# Shaping a nanobody against a putative acetyltransferase

The target is a putative acetyltransferase from Bacillota, possibly just one domain of it. Its site combines a helix bearing aromatic and acidic side chains, a strand, and a loop rich in positive charge.

Target sequence: MINLKEGNNKFYLGDNENDIKAEVTYINSSNNTLILNHTFVSKELRGQKIGAQLVKRVVDYARENNKKIIPQCWFADDEFKAHKEYEDVLAK

Starting nanobody, the first parent: QLQLVESGGGLVQAGGSMRLSCAASRNIDDDYVGWHRQAPGKQRELVAKIWGEDTYYADSVKGRFTISRDNTKNTVYLQMNSLKVEDTAVYYCAAGAMSAKEGYWGQGTQVTVSS

Here is the predicted structure of the unmutated complex.
Amino acid sequence: MINLKEGNNKFYLGDNENDIKAEVTYINSSNNTLILNHTFVSKELRGQKIGAQLVKRVVDYARENNKKIIPQCWFADDEFKAHKEYEDVLAK
Amino acid sequence: QLQLVESGGGLVQAGGSMRLSCAASRNIDDDYVGWHRQAPGKQRELVAKIWGEDTYYADSVKGRFTISRDNTKNTVYLQMNSLKVEDTAVYYCAAGAMSAKEGYWGQGTQVTVSS
């Protein structure tokens, strides 16, 4: 439902990358692996499950691009624990 | 720095209820908070999490457990109803910034559900 913008190694809500209201970022690591290293949601966006949607967007991106994810930030790690259906893109 | 202390665990009969508390040493209004549990010989698993008004529950506890917070007391609660023997575990709370690599963890409180 949320229309996330694509930035440089990120997906976000905000007018531009200098006015971020919510974002998820990753690092391209080894061959076909993304390190999901940062998730941020501003207070004004609470109650809308934006954090979960951000992580899902990276999962969808990984599926579309045949990538695996290392959920390095603890919010993202918890999302992978909460969603068994994300296991197809979870890096070991 | 953030220190977390869990309390409220103990022995309870199956079908009973129990409320766990996680008291924080600082205001955690803006923190992401989760309850995890670890049963003997098993991996630690996520039970429930809360950020602001957003909540999540593992399927195994959905409908039986409720996470809540009282920001005036810097405390997060886990209300556990209709307890089952398989809920037996050490329960840990964790809190910290959503963007952090790791959260801060308490030392845990034992919950034992007897049949």

Residues are numbered sequentially along each chain, without an antibody scheme. All structures here are predictions, and every effect on binding is computed from them rather than measured.

At the start, binder Tyr32 in CDR1 rests against Trp74, Phe75 and Asp78 of the target helix. CDR2 meets the target loop from Arg46 to Lys49 and also reaches the helix, while CDR3 spans helix and strand. Each mutant is made from the best design so far, the parent, and compared with it.

## 1. What does Ser99Leu do?

Predicted affinity falls, and the parent is kept. Binder Ser99, in CDR3, shares a backbone hydrogen bond with target Thr39. Leucine has the same backbone groups, but its bulk may suit this spot beside the strand poorly. The mutant cannot be placed reliably on the target, so that remains a guess.

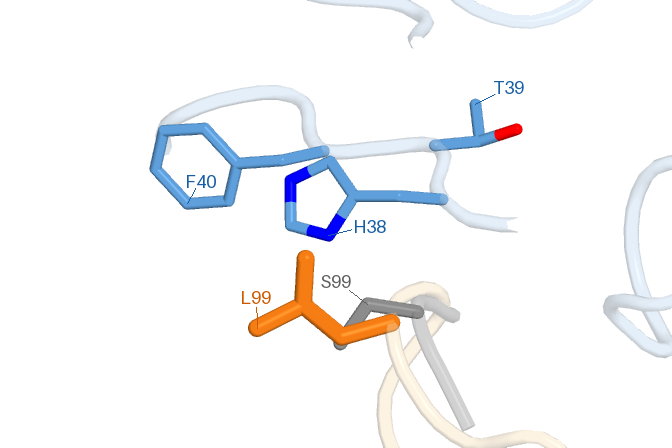
Ser99Leu near target His38, Thr39 and Phe40, with the old side chain gray, the new one orange and target residues blue. The close-ups each come from a single predicted structure, whose polar contacts are dashed; a bond that most other predictions lack is treated as absent in the text.

## 2. How does Gly52Tyr fare?

This mutant is far more likely to bind, by the model, and becomes the parent. Glycine at this CDR2 position only grazes target Arg46, whereas tyrosine lies against both Lys43 and Arg46. Binder Trp51 gains contact with target Ser42 and Lys43, and binder Glu53 with Arg46.

In exchange, binder Asp30 loses its salt bridges to Lys43 and Arg46, and binder Asp29 its backbone hydrogen bond to Arg46. An aromatic ring along these long, positively charged side chains apparently more than repays the loss.

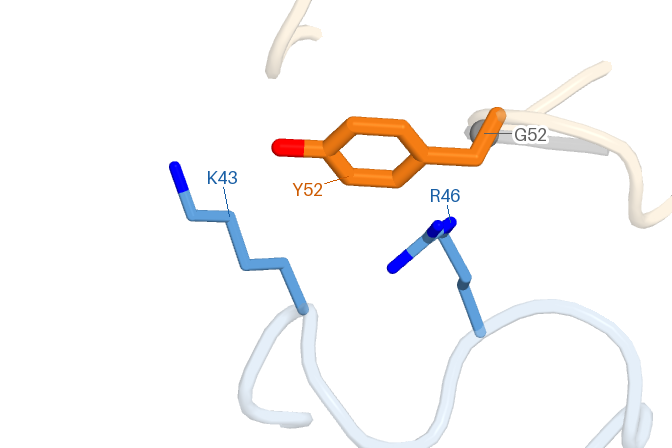
Gly52Tyr beside target Lys43 and Arg46.

## 3. What comes of Trp51Met?

Predicted affinity is about the same, so the parent stays. Binder Trp51 touches target Val41, Ser42, Lys43 and Arg46, while methionine finds no lasting contact. Other residues may compensate: binder Tyr52 now meets target Ser42 and hydrogen-bonds to the Val41 backbone, and binder Met98 reaches target Phe40.

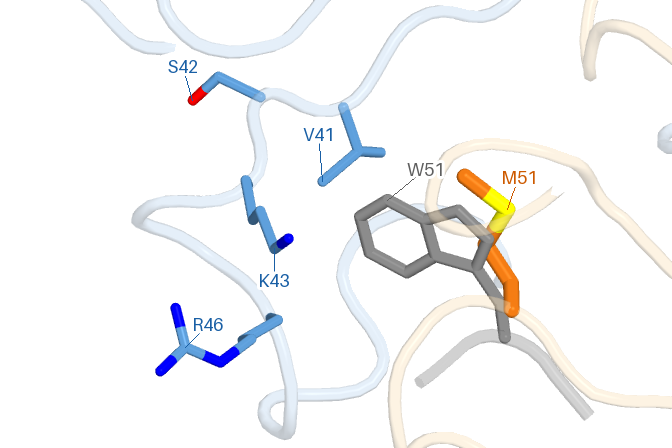
Trp51Met with target Val41, Ser42, Lys43 and Arg46.

## 4. What happens with Tyr52Asp/Met98Ile?

Predicted affinity falls sharply, and neither substitution is kept. Binder Asp52 still touches target Arg46 and hydrogen-bonds to the Gly47 backbone, but leaves Lys43. The contacts that binder Trp51 and Glu53 gained alongside the tyrosine vanish, and binder Asp30 recovers its salt bridges. In CDR3, Ile98 retains methionine's contacts with target Val41 and Phe75 and adds Thr39. The missing ring is a plausible cause, though this pair cannot separate the two effects.

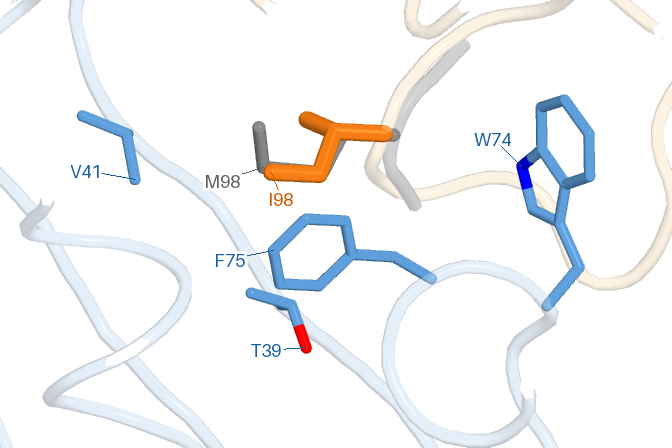
Met98Ile among target Thr39, Val41, Trp74 and Phe75.

## 5. How does Tyr56Phe/Ala95Arg compare?

By the model, it is much less likely to bind, and the parent remains. In this parent, binder Tyr56 has no stable contact and binder Ala95 just brushes target Trp74. A long, charged arginine might crowd that ring, but the mutant has no dependable pose and either substitution could be responsible.

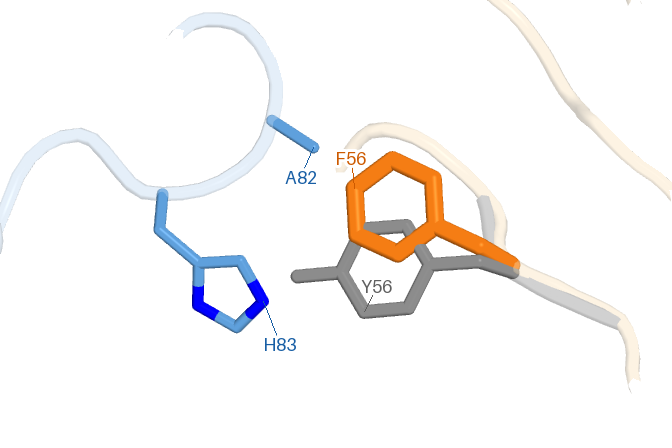
Tyr56Phe near target Ala82 and His83, with the mutant laid onto the parent's pose.

## 6. What is the effect of Tyr32Asp?

A large fall in predicted affinity leaves the parent in place. Binder Tyr32 nestles against target Trp74, Phe75 and Asp78 and hydrogen-bonds to Asp78. Aspartate removes the ring and would put a negative charge near that acid. Both probably hurt, although the mutant's placement is too uncertain to show how.

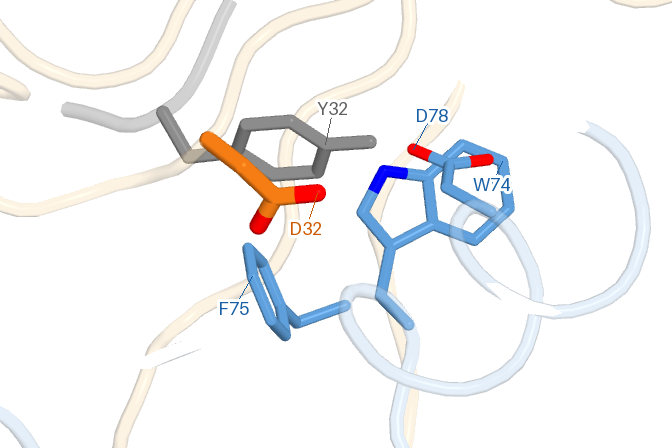
Tyr32Asp with target Trp74, Phe75 and Asp78.

## 7. What does Tyr32Ile/Tyr56Leu do?

It makes binding far less likely, by the model, and is set aside. Binder Ile32 still touches target Trp74 and Phe75 but loses Asp78, hydrogen bond included, while binder Leu56 meets target Ala82. Elsewhere, binder Lys49 gains contact with target Phe75, and binder Ala94 parts from target Trp74, among other shifts. Hydrophobicity alone may be insufficient at position 32, though the second substitution clouds that reading.

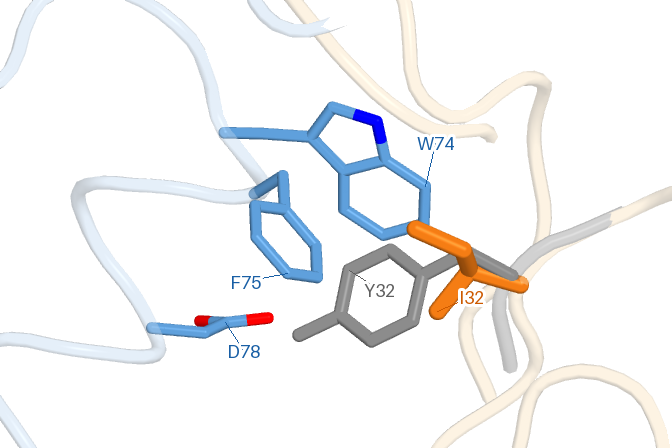
Tyr32Ile beside target Trp74, Phe75 and Asp78.

## 8. How does Glu53Ala fare?

Predicted affinity falls steeply, so glutamate stays. Binder Glu53, in CDR2, lies along target Arg46 and forms a salt bridge with it, whereas the short, neutral alanine holds no contact. Binder Trp51 and Tyr52 also lose target Lys43, and Trp51 loses Ser42, suggesting that the glutamate helps seat this stretch of CDR2.

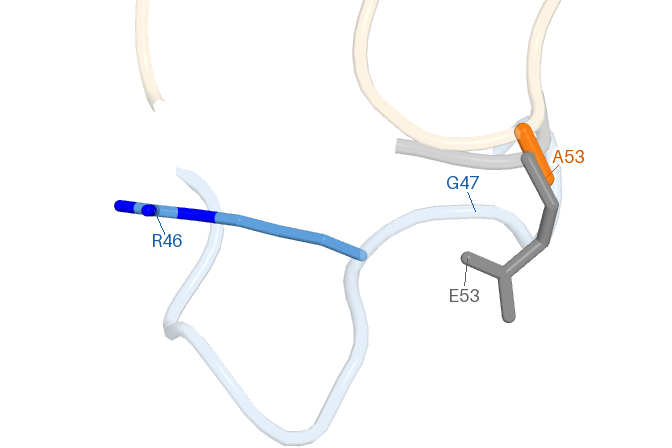
Glu53Ala near target Arg46 and Gly47.

## 9. What comes of Glu102Phe?

The mutant is about as likely to bind as the parent, by the model, and is not adopted. Either side chain at this CDR3 position only skims target Trp74. An aromatic ring seems to add little where it does not settle against a partner.

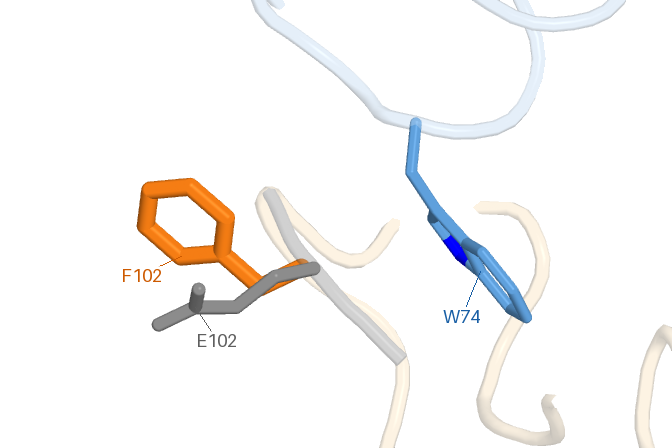
Glu102Phe near target Trp74.

## 10. What happens with Glu53Asp/Ser99Ile?

Predicted affinity falls a long way, and the pair is dropped. Aspartate keeps the charge of binder Glu53 but shortens its reach toward target Arg46. Isoleucine adds branched bulk where binder Ser99 lightly touches target His38 and Thr39, recalling the earlier leucine. No trustworthy pose emerges, and neither substitution can be singled out.

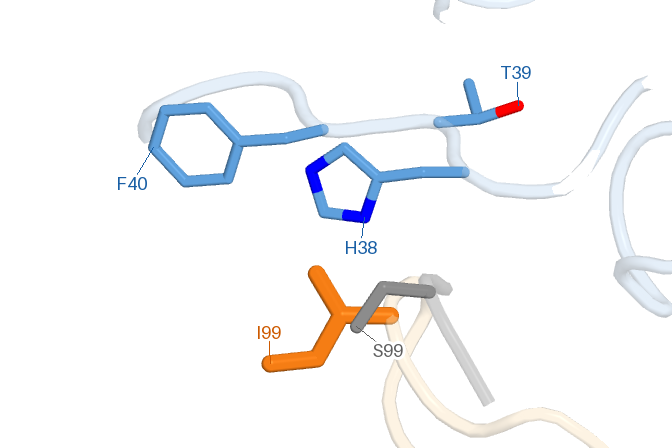
Ser99Ile near target His38, Thr39 and Phe40.

## 11. What is the effect of Gly103Val?

Binding becomes much less likely, by the model, and glycine is retained. Valine at this CDR3 position presses on target Trp74, which glycine hardly reaches, but binder Tyr32 loses its packing against target Asp78. The added side chain may displace the helix contact or restrict a backbone shape that glycine allows.

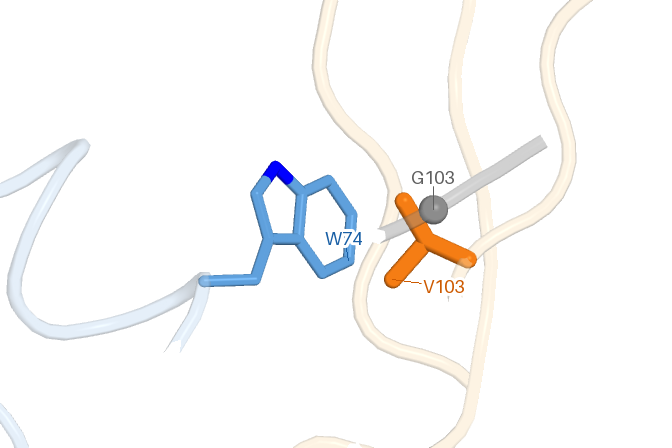
Gly103Val beside target Trp74.

## 12. What does Tyr52Asp do alone?

Predicted affinity falls heavily, and the parent stands. Binder Asp52 forms a salt bridge with target Arg46, and binder Asp30 forms one with target Lys43. Yet position 52 no longer rests on Lys43, binder Trp51 loses Ser42 and Lys43, and binder Glu53 stops packing against Arg46. Matching charges appears to be a poor replacement for the ring. This substitution could therefore account for the fall with Tyr52Asp/Met98Ile, leaving the isoleucine's effect unknown.

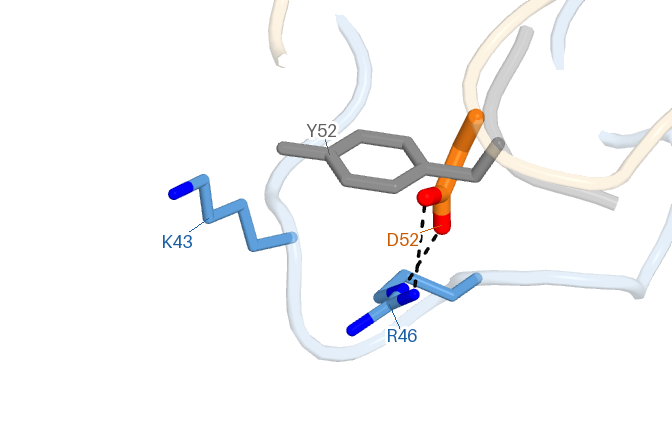
Tyr52Asp with target Lys43 and Arg46.

## 13. How does Ala100Ile compare?

By the model, this mutant is far less likely to bind, and it is discarded. Binder Ala100, in CDR3, sits at the fringe of target Cys73 and Trp74. Isoleucine leans on Trp74 and shares a backbone hydrogen bond with it. These added contacts do not explain the result.

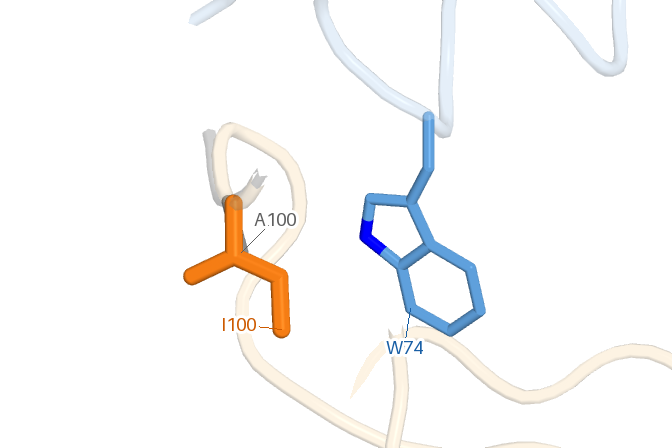
Ala100Ile beside target Trp74.

## 14. What comes of Glu53Asp/Ala95Leu?

The result is a steep fall in predicted affinity, so the parent continues. The shorter acid may weaken the binder's salt bridge to target Arg46, and leucine may be too large beside target Trp74. The mutant's pose is unresolved. Both pairs containing Glu53Asp fare badly, as do both that enlarge Ala95, but neither change is tested alone.

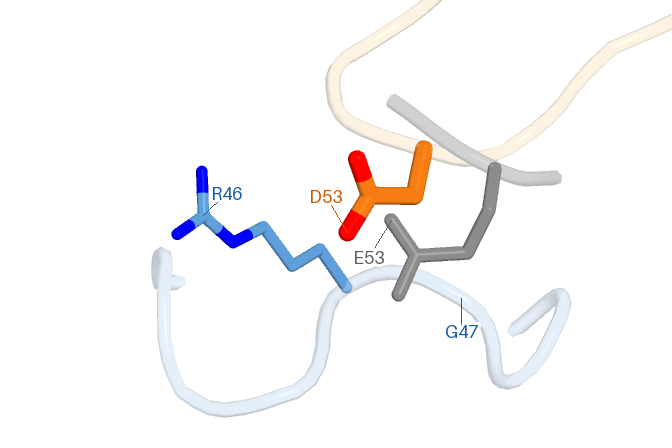
Glu53Asp near target Arg46 and Gly47.

## 15. How does Asp29Glu/Ala97Pro fare?

Predicted affinity rises, and both substitutions pass into the new parent. Neither acid at binder position 29 holds a lasting contact. In CDR3, Pro97 preserves alanine's backbone hydrogen bond to target Trp74, while binder Trp51 loses target Ser42 and Lys43. These changes offer no clear reason for the gain. Proline may stiffen the loop in a useful shape, but its share cannot be separated from that of Glu29.

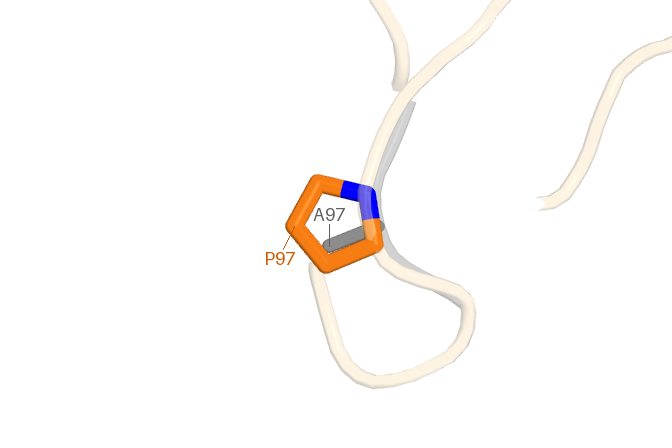
Ala97Pro, with no target residue close enough to be drawn.

## 16. What does Tyr56Phe do alone?

Predicted affinity holds about level, and tyrosine stays. In the current parent, binder Tyr56 rests on target Ala82. Phenylalanine does likewise, and the binder's framework Leu46 also reaches Ala82. The hydroxyl seems dispensable, which casts suspicion on the arginine in Tyr56Phe/Ala95Arg, although that mutant has a different parent.

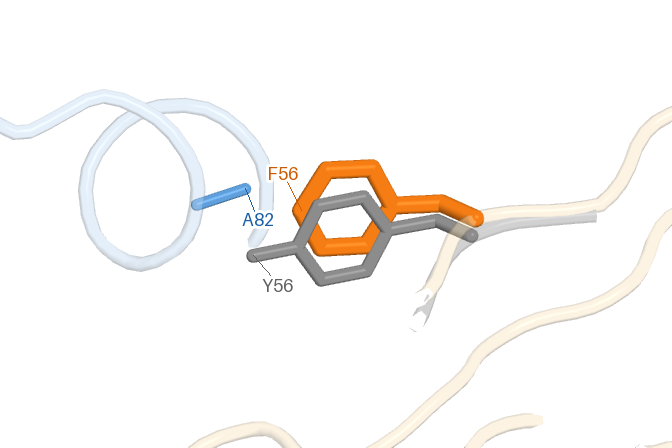
Tyr56Phe beside target Ala82.

## 17. What happens with Tyr56Arg?

The mutant is less likely to bind, by the model, and is not kept. Binder Arg56 trades the contact with target Ala82 for a salt bridge to Glu79. Binder Lys49 switches from Glu79 to target Asp78, and binder Asp54 loses its hydrogen bond to the backbone of target Lys49. The new charge seems to compete for an acid that already has a partner.

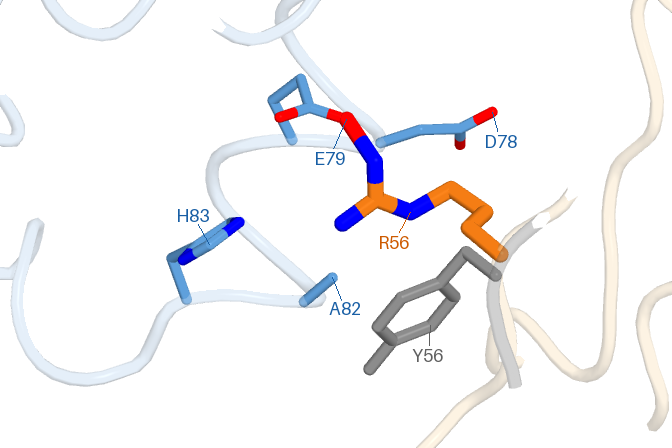
Tyr56Arg with target Asp78, Glu79, Ala82 and His83.

## 18. What is the effect of Tyr52Asp/Gly103Asp?

Predicted affinity falls far below that of the parent, which is retained. The binder loses its ring against target Lys43 and Arg46 and gains a charge near target Trp74. No reliable pose is found. Earlier single substitutions at both positions are costly, so both may contribute here.

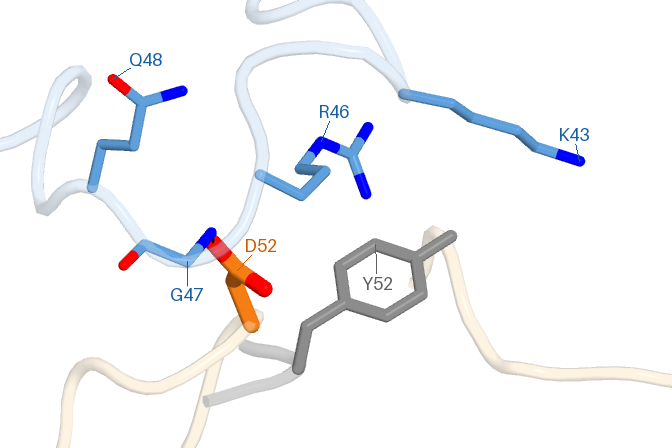
Tyr52Asp near target Lys43, Arg46, Gly47 and Gln48.

## 19. How does Lys49Tyr compare?

It is more likely to bind, by the model, and is carried forward. Binder Lys49, in CDR2, forms a salt bridge with target Glu79. Tyrosine keeps that partner through a hydrogen bond and also lies against target Phe75. One side chain thus serves both the acidic and the aromatic parts of the helix, which plausibly explains the gain.

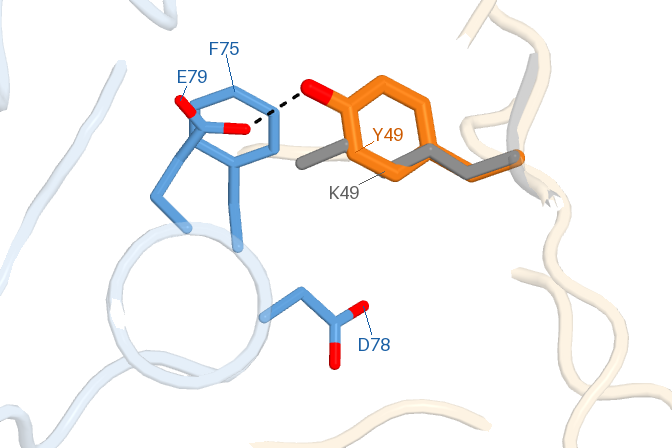
Lys49Tyr with target Phe75, Asp78 and Glu79.

## Which design comes out best?

The best design carries Asp29Glu/Lys49Tyr/Gly52Tyr/Ala97Pro. Its predicted affinity is far above that of the starting nanobody, and its interface is modelled with confidence.

Final sequence: QLQLVESGGGLVQAGGSMRLSCAASRNIEDDYVGWHRQAPGKQRELVAYIWYEDTYYADSVKGRFTISRDNTKNTVYLQMNSLKVEDTAVYYCAAGPMSAKEGYWGQGTQVTVSS

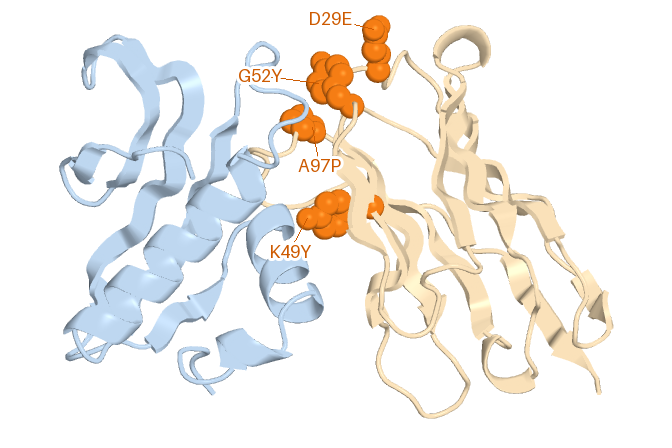
The whole final complex, with the target pale blue, the binder pale orange and side chains that differ from the start as orange spheres.

## What does this target want from a binder?

On the target helix, the predictions favor aromatic side chains that can also hydrogen-bond. Binder Tyr32 covers target Trp74 and Phe75 while bonding to Asp78, and binder Tyr49 meets Phe75 while bonding to Glu79. Against target Ala82, tyrosine or phenylalanine serves at binder position 56.

At the basic loop, they favor tyrosine at binder position 52, against target Lys43 and Arg46. Glutamate is preferred to alanine at binder position 53, although it is not among the final design's main contacts, and position 51 tolerates methionine in place of tryptophan. Binder Asp54 and Thr55, never varied, supply hydrogen bonds around target Lys49.

In CDR3, the favored design places hydrophobic Met98 against target Val41 and Phe75 and holds target Trp74 through the backbones of Pro97 and Lys101. The predictions disfavor bulkier residues at binder positions 99, 100 and 103, and possibly 95, along with aspartate at 32 or 52 and arginine at 56. Although this site is rich in charges, they favor keeping a well-seated ring over trading it for a salt bridge.